Reshaping a nanobody against an HTH cro/C1-type domain

The starting design is a nanobody that meets its target, an HTH cro/C1-type domain-containing protein from a Phycisphaerales bacterium, with all three CDR loops and a little of its framework. Every structure and verdict on binding here is a computed prediction, untested by experiment.

Target sequence: MTVSEQLRKAIEDCGLSRFELAKRSGVAESVLSRFVVSGRELRSGNLDQLCKTLGLRLAPAKPAKRGKGQ

Starting nanobody: QVKLQQSGGGLVQPGGSLRLSCAASESIEGIIIMGWYRQAPGNQRELVATILGDGSTYYADSVKGRFTISRDNAKNTVYLQMNNLEPGDTAVYYCNLIKISSSGEYGNYWGQGTQVTVSS

A model of the two together, with the target as the first chain:
Amino acid sequence: MTVSEQLRKAIEDCGLSRFELAKRSGVAESVLSRFVVSGRELRSGNLDQLCKTLGLRLAPAKPAKRGKGQ
Amino acid sequence: QVKLQQSGGGLVQPGGSLRLSCAASESIEGIIIMGWYRQAPGNQRELVATILGDGSTYYADSVKGRFTISRDNAKNTVYLQMNNLEPGDTAVYYCNLIKISSSGEYGNYWGQGTQVTVSS
């Protein structure tokens, strides 16, 4: 799942209306709509604000689940 | 696969209080969004309260000032404190958690539901 796909799902699943999410993140409602509905890309500044609001951060990739106790 | 176990519902008189609990089968540290929804018969499910990933909270207008969402990471539990209950609060309440694993797997998990009934 790409970062954009994860972010789109989080926007859809967070429960807030696009209006309320826009107000909290500072990203215009029209930008959110085009990103989610029309599949347009986000400028990095809008990405930063949405991730901050939704609690998303980049982290180094880790291996898929391995055995317990490793 | 996070499993959510709900408790704390029941029958209460108008003006009464209940606390709903939602216990997760694994740590809720790193969970990005936690929420409570409700659904009355014949209605669509609606958001009641949520804790966003930045730690801020949201409440539906119909419950502001009466309901409080909270979390206890040590107990892996999310709560909904419901005060001054009204007949219009009658519904099945569902907890919801959204988690993105360190390997990038997206998870959207729901509790089994608990009935809250407010009647004289």

Numbering runs sequentially along each chain, without an antibody numbering scheme. In CDR1, I32 and I33 rest on target L56 and C14, while framework L47 meets target G15. CDR2 covers target L16, E20, R24 and T53. CDR3 lies along the target helix bearing Q6, K9, A10 and D13, and reaches target M1, L56 and K62. Each step makes one or more swaps in the nanobody and is compared with the best design so far.

1. What does I98->Y do in CDR3? The variant is far inferior by the score. I98 rests against target D13, whereas with tyrosine the nanobody cannot be placed reliably. The ring may be too bulky to fit beside this helix.

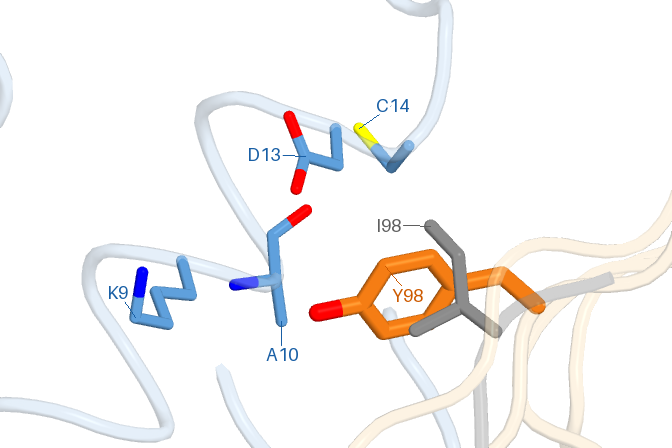
I98->Y near target K9, A10, D13 and C14, with the old side chain gray, the new one orange and target residues blue. Only one of the repeated predictions is pictured each time, with dashes for its possible hydrogen bonds; the text follows the consensus of the predictions, so the two can differ.

2. How does S102->G, also in CDR3, fare? It is superior by the score and is carried forward. The serine's contact with target K62 disappears, as do hydrogen bonds from S56 to target R24 and G104 to target Q6. In exchange, I33 reaches target L54, Y106 reaches target Q6, and Y37 hydrogen-bonds to the backbone of target C14. Glycine's flexibility may let the loop settle differently.

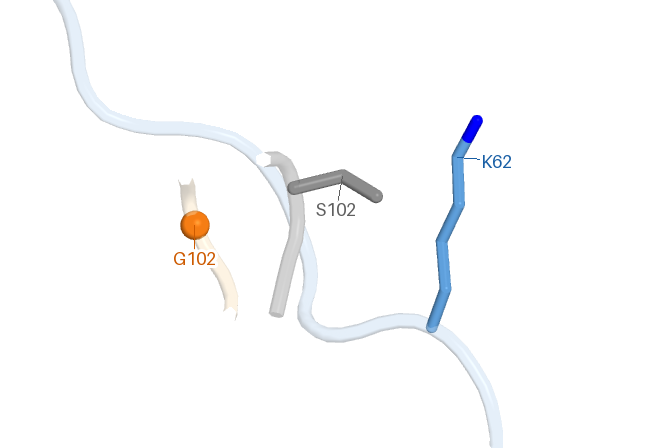
S102->G beside target K62.

3. What comes of E29->S/M34->Y/N108->S? By the score, the result is far inferior. CDR1 positions 29 and 34 make no lasting contact before or after. In CDR3, N108 hydrogen-bonds to target D13, which the shorter serine only grazes. Contacts with target C14 and T53 also give way, despite new ones at target L54 and G55. Losing the bond to D13 may matter, but the swaps cannot be separated.

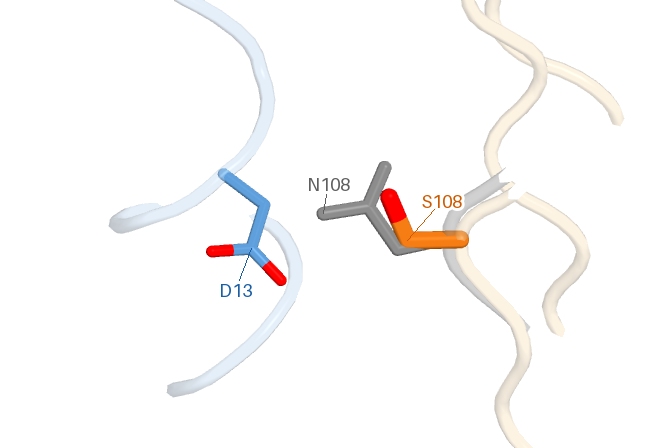
N108->S beside target D13.

4. And I33->V in CDR1? This design is superior by the score and becomes the best so far. Valine keeps the contact with target C14 but gives up target L54. Meanwhile L52 regains target R24, and G53 forms a backbone hydrogen bond with target T53. Removing one carbon may let CDR2 seat more closely while keeping a nonpolar partner for the cysteine.

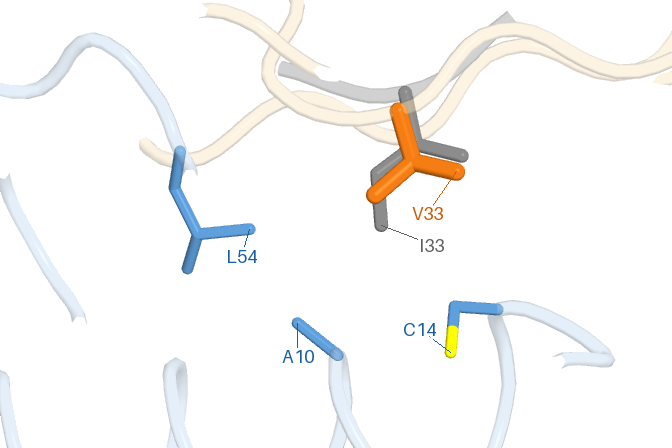
I33->V with target A10, C14 and L54.

5. What happens with I100->S in CDR3? The score rates it far inferior. Isoleucine lies against target Q6 and L56, and the serine variant finds no dependable placement. A small polar side chain probably cannot replace that nonpolar bulk.

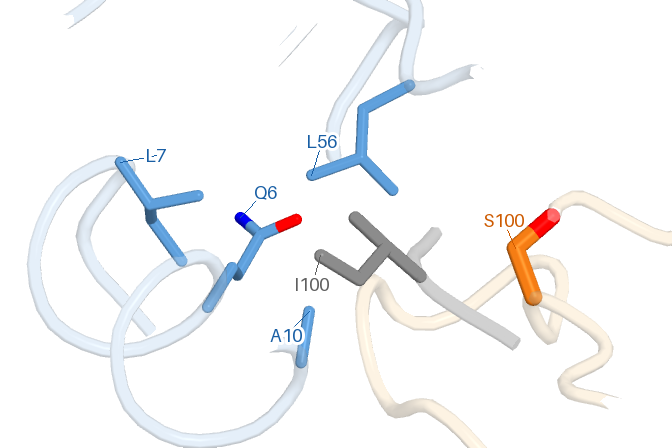
I100->S with target Q6, L7, A10 and L56.

6. How does L52->P/Y58->H/G104->P compare? It falls far below the best design so far by the score. In CDR2, L52 covers target L16 and R24, and Y58 covers those plus target E20; in CDR3, G104 only brushes target M1 and Q6. After the swaps, the complex is too uncertain to read. Prolines restrict the backbone and histidine offers a smaller, more polar ring, so any of them could be responsible.

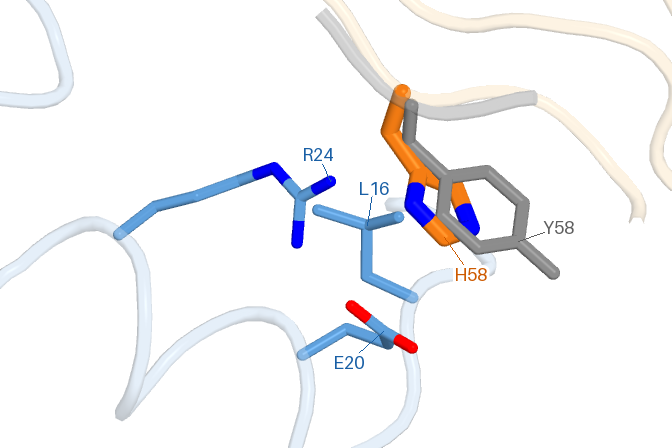
Y58->H with target L16, E20 and R24, the variant laid onto the earlier design's pose.

7. What about L52->F/Y58->H/Y106->H? This combination is far inferior by the score, and no trustworthy arrangement emerges. It alters both CDR2 side chains over target L16 and R24. It also replaces the CDR3 tyrosine that lies across target M1, K9 and A10 and hydrogen-bonds to target D13 and the K9 backbone. With two patches disturbed, this step cannot single out a cause.

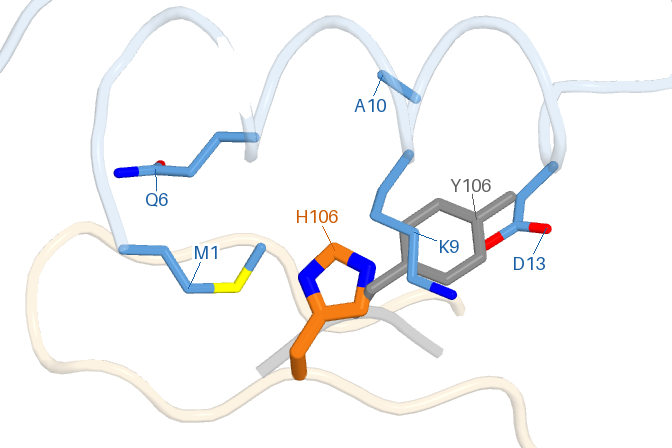
Y106->H with target M1, Q6, K9, A10 and D13.

8. Where does L52->I/D54->N/G104->N land? It is inferior by the score. I52 keeps target L16 but trades target R24 for T53 and L54. N54 preserves the aspartate's contact and backbone bond with target T53, and N104 settles against target M1. G53 loses its bond to target T53. Isoleucine's different branching may shift CDR2, though no swap is tested alone.

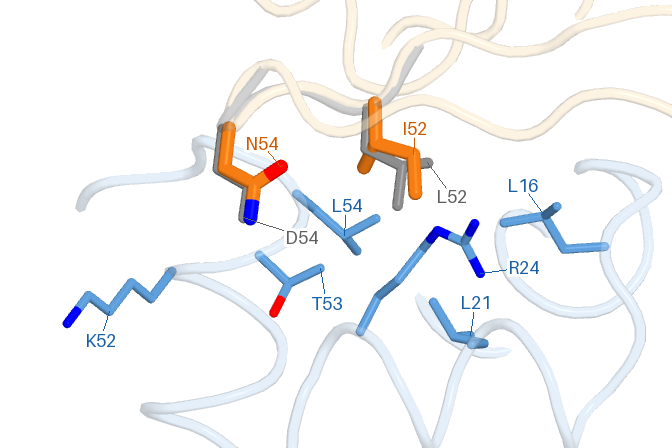
L52->I/D54->N with target L16, L21, R24, K52, T53 and L54.

9. What is the effect of I100->A? The score marks it as far inferior. Alanine hardly reaches target Q6 and L56, and I32 slips from target L54 and L56 to G55. New backbone hydrogen bonds from G102 and E105 to target Q6 do not make up the difference. Since serine also does poorly here, the position seems to need size as well as nonpolar character.

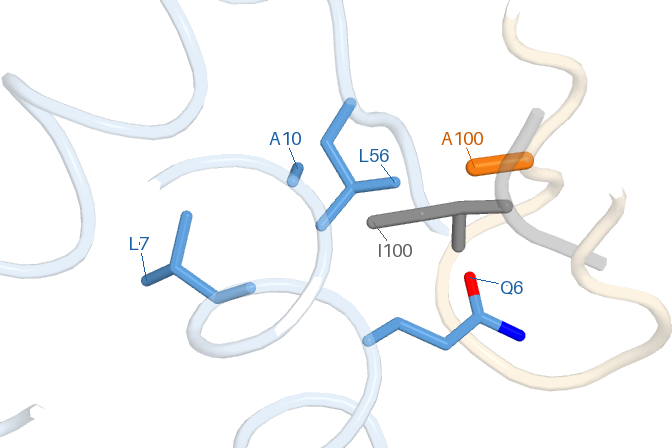
I100->A with target Q6, L7, A10 and L56.

10. How does T57->V/I98->L/N108->G turn out? By the score it is far inferior. In CDR2, V57 retains the hydrogen bond to target R24, which uses the binder's backbone. L98 still meets target D13, but glycine at 108 cannot keep the side-chain bond to it. Y106 leans onto target D13, losing target A10 and its bond to the K9 backbone, and L52 leaves target R24. The disturbance around D13 is a plausible cause, though not an isolated one.

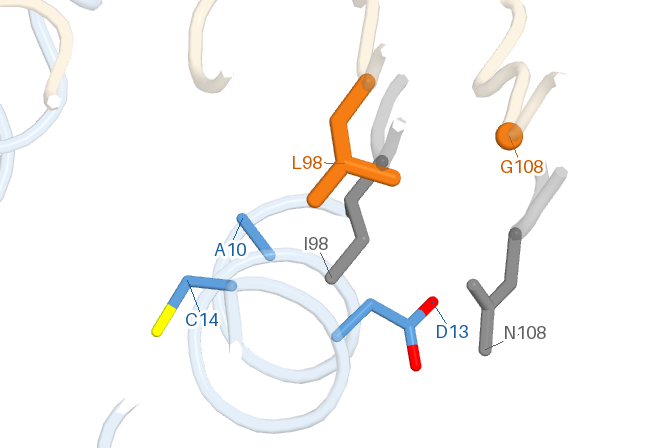
I98->L/N108->G with target A10, D13 and C14.

11. What does S56->K do in CDR2? It proves far inferior by the score. Serine and lysine alike only skim target R24, but L52 loses that arginine and G53 loses its bond to target T53. Placing a positive charge near R24 may push the loop away.

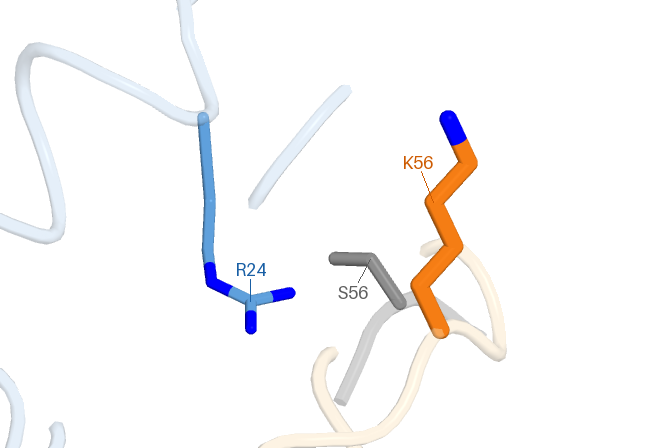
S56->K beside target R24.

12. What follows from M34->Y/D54->G/G102->T? The design is superior by the score, and all three swaps are kept. Y34, like the methionine, stays clear of the target. G54 sheds the side-chain contact with target T53 while keeping the backbone bond, T102 lightly touches target K62, and G53 loses its bond to target T53. These contacts do not explain the gain, and no single swap can take the credit.

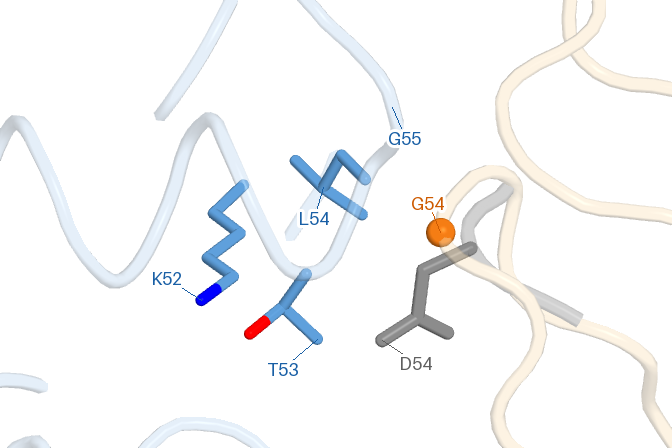
D54->G with target K52, T53, L54 and G55.

13. How does I98->V fare? The variant is far inferior by the score. Valine still touches target D13, and I32 gains target A10, but L47 leaves target L16, L52 leaves target R24, and G104 loses a backbone bond to target Q6 that had returned. With both larger and smaller replacements doing badly, isoleucine's shape may set how the whole nanobody sits.

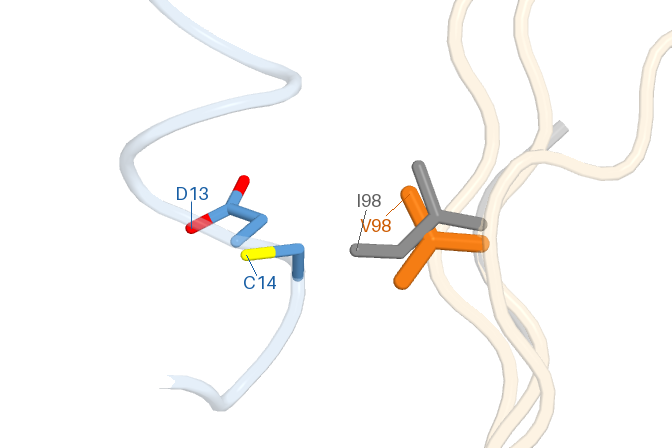
I98->V with target D13 and C14.

14. What does Y106->H do on its own? The score finds it far inferior. Tyrosine spans target M1, K9 and A10 and hydrogen-bonds to target D13 and the K9 backbone; with histidine, the docking becomes uncertain. The shorter ring probably cannot supply both the surface and the hydroxyl's reach. This swap alone could account for the outcome of step 7.

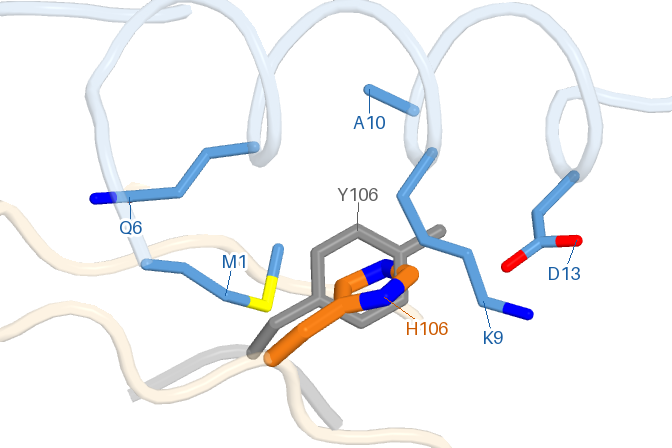
Y106->H with target M1, Q6, K9, A10 and D13.

15. And S103->M in CDR3? It is about level by the score, so serine stays. The contact moves from target A64 to K62. Both lie in a loop near the target's end, where one contact may be worth about as much as another.

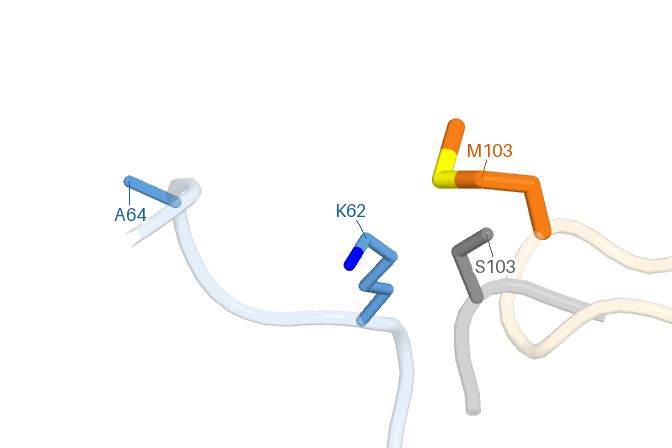
S103->M with target K62 and A64.

16. What results from G54->P/Y58->F/S103->G? The outcome is far inferior by the score. Proline touches target T53, L54 and G55, but the backbone bond to T53 is gone, plausibly because proline has no amide hydrogen. F58 keeps the tyrosine's partners, target L16, E20 and R24, while G103 gives up target A64 and just grazes K62. S56 gains a bond to target R24, but L52 leaves it and I32 leaves target L54. The lost backbone bond is a likely but unproven cause.

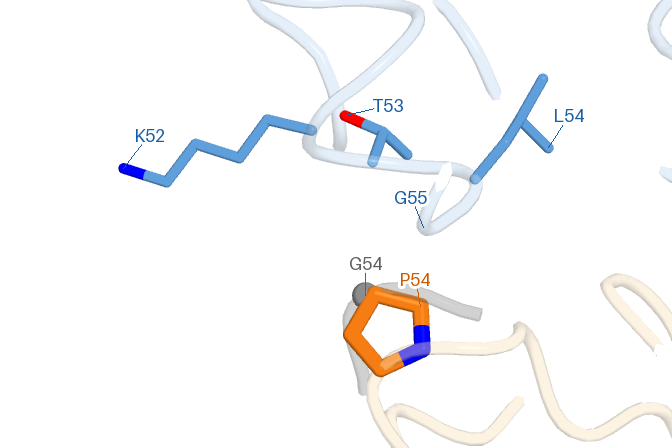
G54->P with target K52, T53, L54 and G55.

The overall best comes from step 12 and carries I33->V/M34->Y/D54->G/S102->T relative to the start. It is far superior to the starting design by the score, and its interface is predicted with confidence.

Final nanobody: QVKLQQSGGGLVQPGGSLRLSCAASESIEGIIVYGWYRQAPGNQRELVATILGGGSTYYADSVKGRFTISRDNAKNTVYLQMNNLEPGDTAVYYCNLIKISTSGEYGNYWGQGTQVTVSS

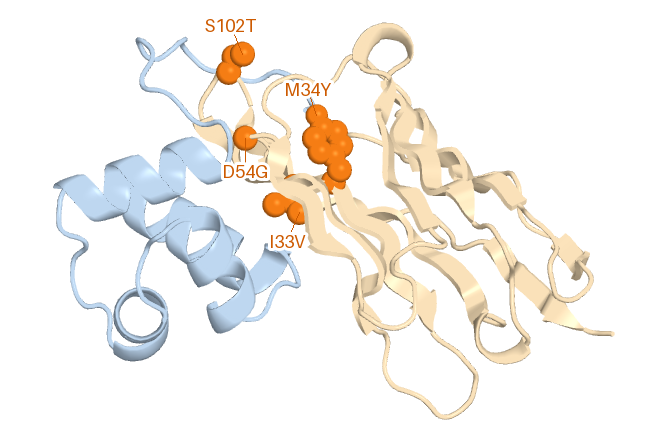
The whole final complex, with the target pale blue, the binder pale orange and side chains that differ from the start as orange spheres.

For this target, the predictions favor a close fit along the helix from Q6 to C14. The binder is best served by isoleucine at 98 against target D13, a bulky nonpolar isoleucine at 100 against target Q6 and L56, and tyrosine at 106 for both surface and hydrogen bonds. A compact valine at 33 suits target C14, with binder I32 covering target L54 and L56.

On the neighboring patch, the favored design places binder L47, L52 and Y58 around target L16, with the latter two also against target R24. Backbone hydrogen bonds link binder G54 to target T53, T57 to target R24, and G104 to target Q6. Binder positions 102 and 103 appear more forgiving.

The predictions argue against resizing 98, shrinking 100, histidine at 106 and lysine at 56. Prolines in CDR2 and replacements of L52, Y58 or N108 also look risky, although those were tried only alongside other swaps.